# Side-chain swaps in a minibinder for a Luteitalea four-helix bundle

The target is a four-helix bundle protein from Luteitalea, and the sequence used here may be just one domain of it.

Target sequence: MRREIHERAFRLALRVARLRHDPSYVRMVREVVLRQMIRAATSIGANLEEATAAQSRADFASKVAIATKEAREMQYWLRLGREAGLLRDEEWSKLGPEAKEVAQVVSAIARSASRPSVAKLS

The site is mostly helical. Target residues L48, F60, V64, V102, V105 and I109 supply a hydrophobic surface, while E49, T52, R57 and S112 offer charges and hydrogen bonds. Loop residues A54 to S56 and R115 to S117 complete it. The binder is a three-helix protein of 69 residues.

Starting binder: MSAKEKAFKALRRELRGLVKELKKARAEGNTARAQEVSLEIFTTMARYSQKHGLDMGTIIDLFFELAHA

The predicted pose of the binder on its target:
């Protein structure tokens, strides 16, 4: 998959986020970004908890994959908020690295969960 | 015993305790504790894969073995 369209979509979102400079518009965009980050962040944990209740490896993999999608979506909103100037450096300086680490962990588990167990090949 | 074999035995002990706590929390209806333990399970799995070089697929299989025992 080519990454050109993902960057074009992000730049479109950034242009819209910065379309107006009046305080009410800026406040509205900040509220949208924060709401989306909260939704994505809380969804990660909820799906991981459901994964530990899974009855099958396929169900486990499905829940961890959803958590992975949410972790990557949180990174998107965090990037947009930073690049649009909606978050101060101190507000997001710890969130950026943490979101990246969470995304890396859950995506690694999701990849391994979607593969057959090596131990059953003997 | 190799370093990976020692790490796997330590992981088994740790996950067994966490799965026991998870089952207890769920039986008691303690959803806050169940969520806390669930997240600790994922943190533990990641730590043993990253720090001790254990195969994540094997770690997931171990979790299922313990959860369904």

Every structure here is a prediction, and every gain or loss in binding is a computational model's judgment of that prediction, not a measurement. Each trial applies one or more swaps to the current lead, the best design so far, and is compared with it. Swaps always refer to binder positions.

## Trial 1: I60A+D61L

I60A+D61L is strongly disfavored by the calculation. In the starting binder's third helix, I60 rests against target F60, S112 and A113, while D61 forms a salt bridge with target R57 and a hydrogen bond with target S117. The swaps remove hydrophobic bulk and a charge together. The variant cannot be placed reliably on the target, so its contacts are unknown, and neither swap can be singled out.

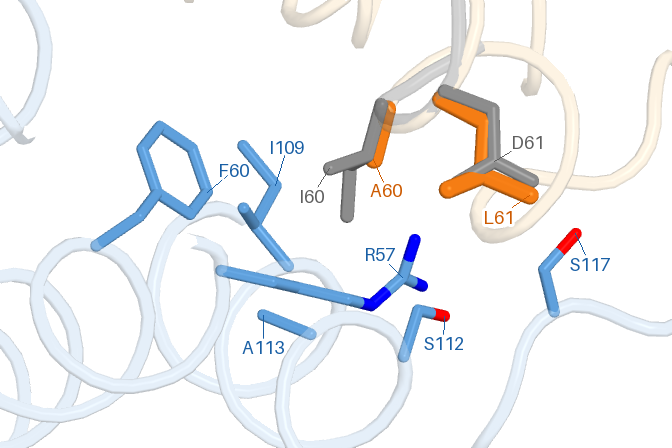
I60A+D61L laid onto the earlier design's pose near target R57, F60, S112, A113 and S117, with old side chains gray, new ones orange and target residues blue. These views use one predicted model apiece and draw its polar contacts as dashes; a bond that most other predictions lack is treated as absent in the text.

## Trial 2: Q35K+I60N

The calculation heavily disfavors Q35K+I60N. In the binder's second helix, K35 lies against target E49 as the glutamine did, without forming a salt bridge. Binder N60 only grazes target F60, S112 and A113, and binder F64 loses target A54. A polar amide is a poor substitute for isoleucine beside an aromatic ring, which makes I60N the likelier cause, though it is not tested alone.

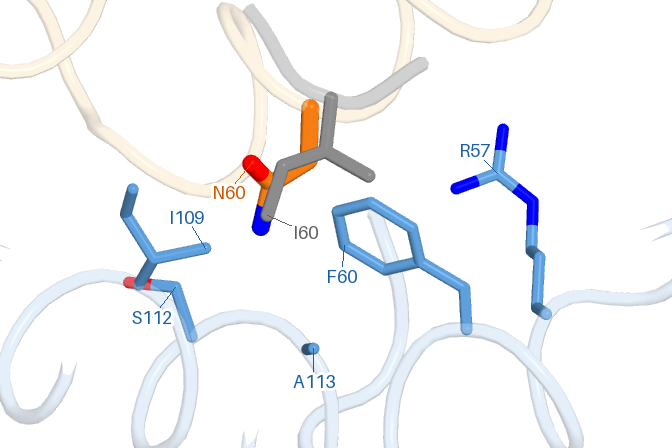
I60N with target R57, F60, I109, S112 and A113.

## Trial 3: L39Y+F42W

L39Y+F42W is disfavored by a wide margin. Binder F42, in the second helix, reaches target L48, T52, F60, V64 and I109. Tryptophan keeps these partners and adds a hydrogen bond to the target's L48 backbone. However, binder Y39 loses the leucine's hold on L48, and binder A46 leaves target V105, while binder F8 picks up target L121. The larger rings may keep the helix from seating closely.

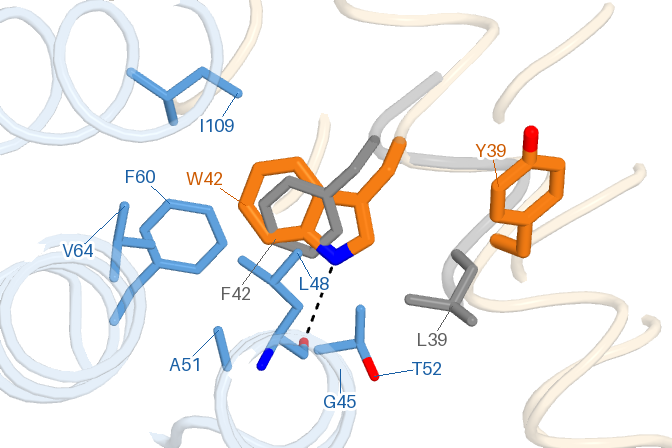
F42W and L39Y with target L48, T52, F60, V64 and I109.

## Trial 4: R26K+F64M

R26K+F64M is favored by the calculation and becomes the current lead. In the binder's first helix, R26 hydrogen-bonds to target T52 and the E49 backbone and touches A53, whereas lysine simply leans on E49. In the third helix, M64 keeps target S56 and F60 but gives up A54 and R57. Binder S38 loses its hydrogen bond to target T52, and the backbone of binder G57 gains one to target R57.

With so much lost, the contacts do not readily explain the gain. Flexible methionine may let the third helix settle better, but the credit belongs to the pair.

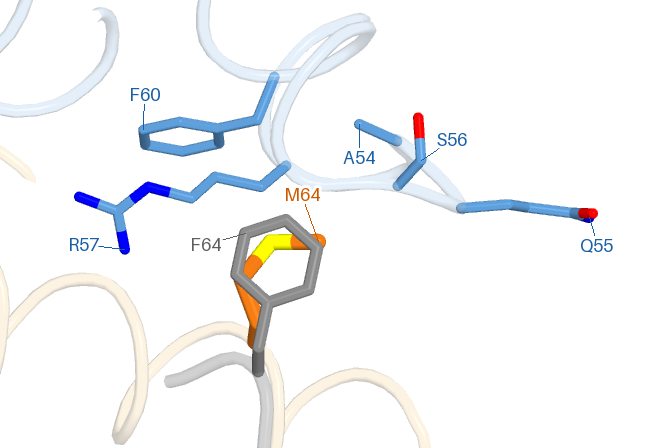
F64M with target A54, Q55, S56, R57 and F60.

## Trial 5: M56F

On its own, M56F is sharply disfavored. Binder M56, in the third helix, lies against target I109 and S112. Phenylalanine keeps both and adds A108, so the contacts alone do not account for the drop. One reading is that a rigid ring fits poorly where a slender side chain can bend along the target helix.

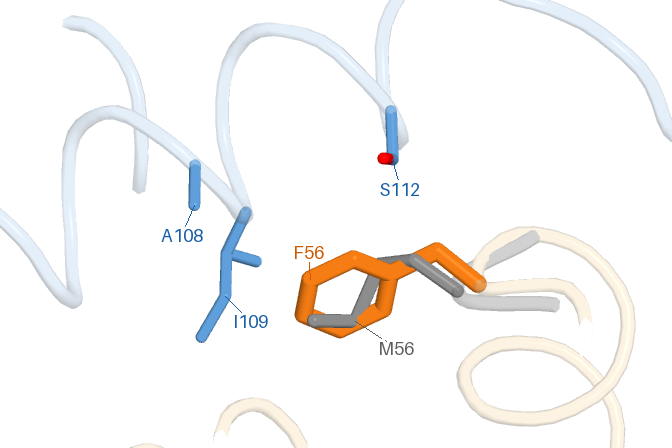
M56F with target A108, I109 and S112.

## Trial 6: L39W+A67Y

The calculation disfavors L39W+A67Y. Binder L39 now touches target V102, and tryptophan extends that to V105. In the third helix, Y67 reaches target A53, where alanine only skimmed T52. Binder K26 gains a hydrogen bond to target T52, and binder F42 meets target A51. But binder F42, I60 and F63 lose target V64, S112 and F60, respectively. Added bulk at the edges appears to disturb the central fit.

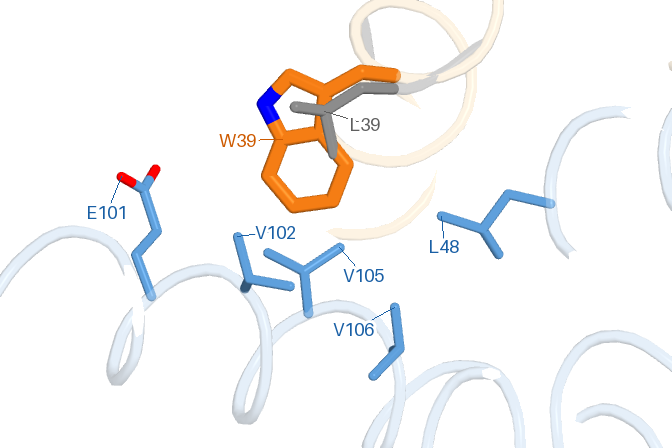
L39W with target L48, V102 and V105.

## Trial 7: F42Y+F63Y

F42Y+F63Y is strongly disfavored. Each swap adds a hydroxyl, and each tyrosine finds a hydrogen bond: binder Y42 to the backbone of target L48, and binder Y63, in the third helix, to that of target T52. Yet Y42 lets go of target V64 and I109, and Y63 loses its packing against target T52 and F60. Burying a hydroxyl means stripping away its water, and the new bonds probably repay neither that cost nor the lost packing.

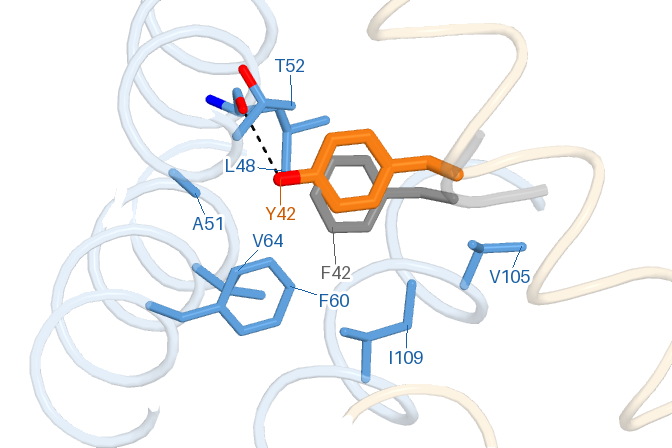
F42Y with target L48, T52, F60, V64 and I109.

## Trial 8: F8Q

The single swap F8Q is disfavored. Binder F8, in the first helix, has no persistent target partner in the current lead. Glutamine touches target L121, as binder T58 now does too. These additions do not explain the loss; the phenylalanine may instead support the binder's own fold.

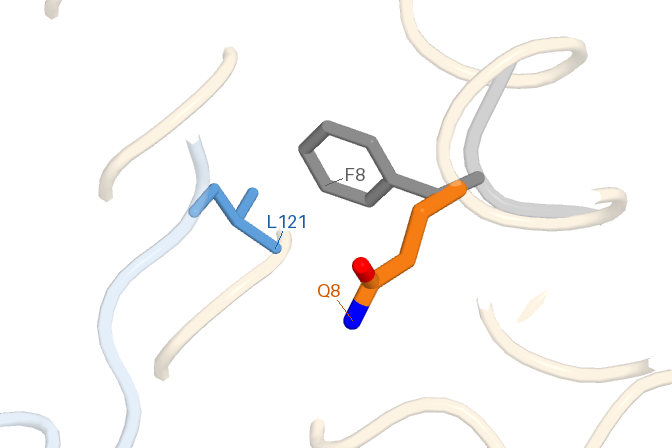
F8Q with target L121.

## Trial 9: G57N

G57N is favored by the calculation and joins the current lead. Glycine at this third-helix position can offer target R57 only a backbone hydrogen bond. Asparagine also hydrogen-bonds to that arginine and additionally rests against target S112, although binder D61 loses its bond to target S117. This swap earns the credit by itself. A small amide plausibly suits this polar rim, and replacing glycine may also steady the helix.

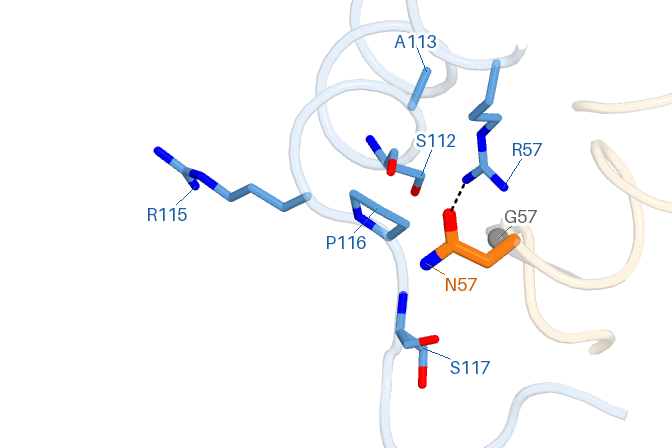
G57N with target R57, S112, A113 and S117.

## Trial 10: L22A+M45F

The calculation comes down heavily against L22A+M45F. Binder L22, in the first helix, touches target T52, which alanine no longer reaches. In the second helix, F45 presses against target F60 and I109, which methionine only brushed, while binder Q35 loses target E49. Either the gap at position 22 or crowding at 45 could outweigh the added packing.

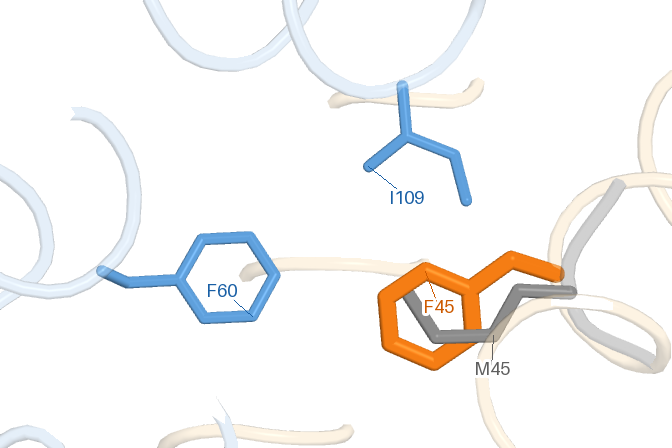
M45F with target F60 and I109.

## Trial 11: D61E+F63Y

D61E+F63Y is disfavored. Binder E61 preserves the salt bridge to target R57. Binder Y63 again hydrogen-bonds to the target's T52 backbone, this time keeping its packing with T52 and F60, and binder T43 gains target V105. The contacts give no clear reason for the decline, though both designs containing Y63 fare worse than their leads.

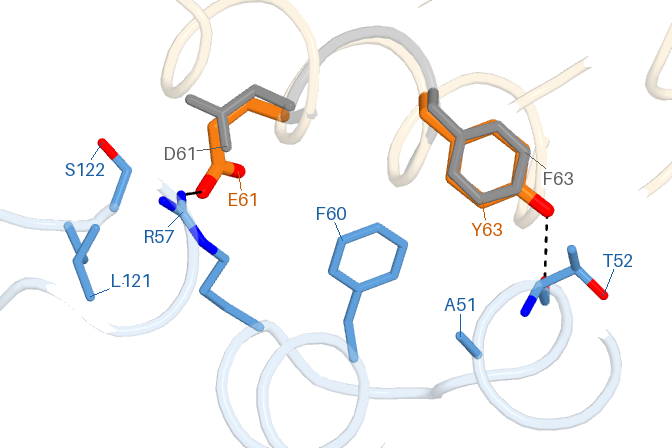
F63Y and D61E with target T52, R57 and F60.

## Trial 12: D61L

D61L is neither favored nor disfavored to any clear degree, and the current lead stays as it is. Leucine gives up the salt bridge and only skims target R57, while binder S38 gains target L48. The bridge thus seems dispensable here, perhaps because exposed charges are already well solvated. That points to I60A as the larger problem in trial 1, although that design lacked binder N57.

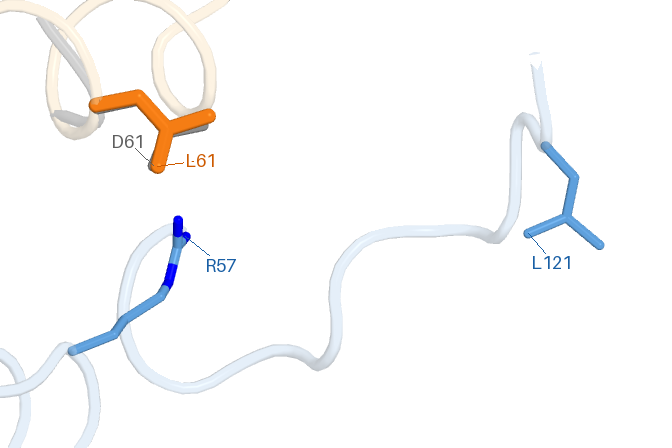
D61L with target R57 and L121.

## Trial 13: M56A+D61E

M56A+D61E is disfavored by a large margin. Binder A56 loses target I109 and scarcely reaches S112, and binder E61 makes only glancing contact with target R57 and S117. Since trial 12 tolerates losing the salt bridge, the missing methionine is the stronger suspect. Taken with M56F, this suggests that position 56 needs both reach and flexibility.

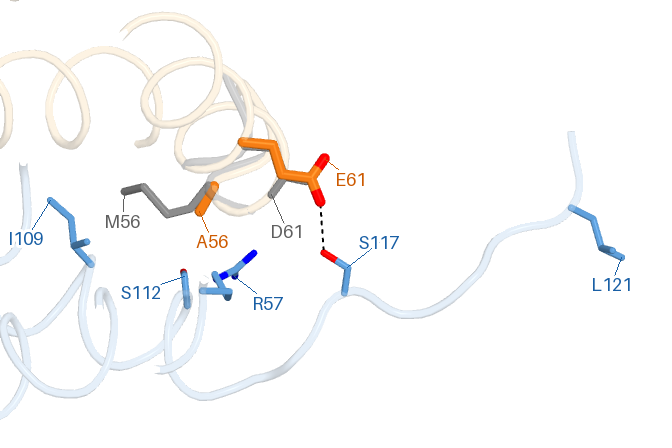
M56A and D61E with target R57, I109, S112 and S117.

## Trial 14: K26R+F42M

The calculation favors K26R+F42M, and both swaps enter the current lead. Restored binder R26 regains target A53 and its hydrogen bonds to T52 and the E49 backbone, and adds a salt bridge with E49. Binder M42 releases target T52 but keeps L48, F60, V64 and I109. Nearby, binder A34 meets target E49, and binder S38 touches target L48 and recovers its hydrogen bond to T52.

Arginine's guanidinium can serve several acceptors at once, and methionine may mold to the hydrophobic surface better than a ring. Their separate contributions are unknown.

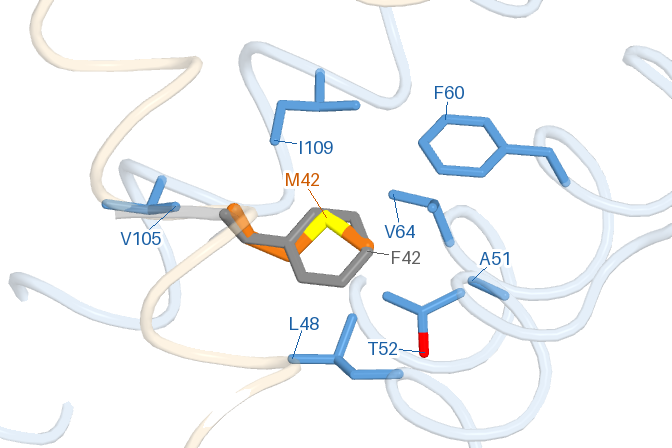
F42M with target L48, T52, F60, V64 and I109.

## Trial 15: R26K+M42L

R26K+M42L is strongly disfavored. Binder K26 drops the arginine's polar bonds and only grazes target E49, T52 and A53. Binder L42 retains just I109 among methionine's target partners. Binder A34 loses target E49 and binder N57 loses target S112, though binder T43 gains target V105. Earlier leads tolerated lysine, so the shorter, branched leucine may be much of the problem, but both positions lose contacts.

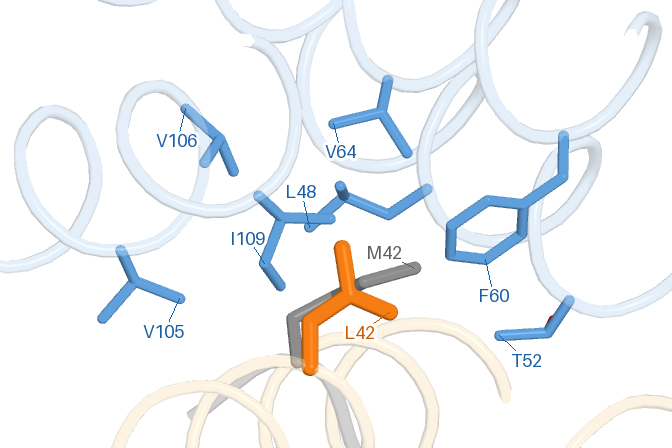
M42L with target L48, F60, V64 and I109.

## Trial 16: A34G+D55Q

The calculation is essentially indifferent to A34G+D55Q, and neither swap is kept. Without its methyl group, binder position 34 in the second helix almost loses touch with target E49, and binder R26 loses its salt bridge there. Binder position 55, in a loop, has no lasting target contact as either residue. Again, a salt bridge disappears at little apparent cost.

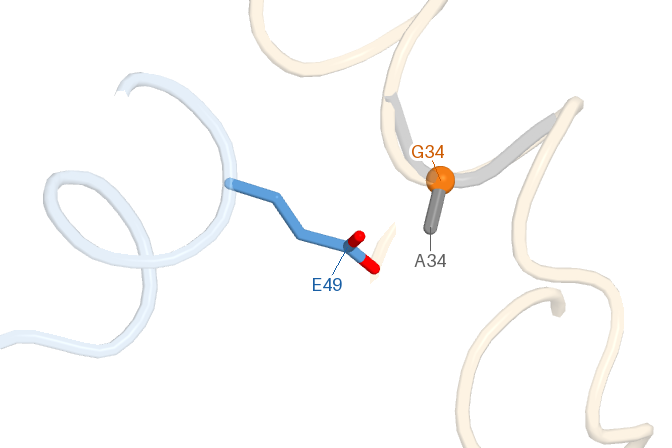
A34G with target E49.

## Trial 17: D61N+F63I

D61N+F63I is disfavored by the calculation. Binder N61 no longer engages target R57, and binder I63 reaches neither target T52 nor F60. The loosening spreads, as binder S38, M42 and N57 lose packing against target T52, V64 and S112, respectively. Given the neutral D61L result, losing the aromatic ring at 63 is the more probable cause.

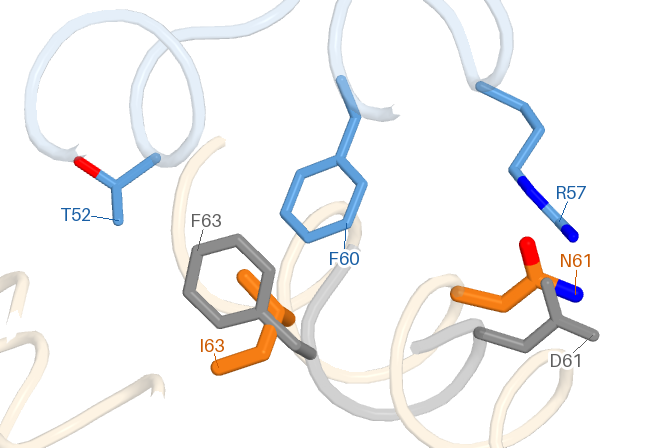
D61N and F63I with target T52, R57 and F60.

## What this target wants from a binder

The best design is the one from trial 14. It differs from the start by F42M+G57N+F64M, with position 26 back to arginine. The calculation strongly favors it over the start and predicts its interface with confidence.

Final binder: MSAKEKAFKALRRELRGLVKELKKARAEGNTARAQEVSLEIMTTMARYSQKHGLDMNTIIDLFMELAHA

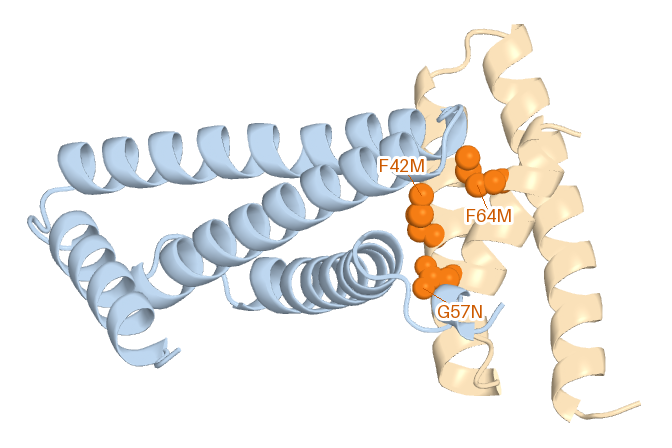
The whole final complex, with the target pale blue, the binder pale orange and side chains that differ from the start as orange spheres.

The predictions favor close-fitting hydrophobic side chains at the center: binder M42 across target L48, F60, V64 and I109, binder M56 against target I109 and S112, and binder I60 and F63 beside target F60. Binder L22, L39 and M64 extend this packing. Much of the evidence comes from paired swaps, so individual preferences remain inferences.

At the rim, the predictions favor binder N57 beside target R57 and S112, the only gain traced to a single swap. Binder R26 and S38 supply hydrogen bonds around target E49 and T52. Salt bridges seem less important than packing.

The predictions argue against larger rings at binder positions 39 and 42, phenylalanine at 56, tyrosine at 63, and shorter or polar replacements for the central hydrophobic residues. They also favor keeping binder F8, even though it sits outside the final interface.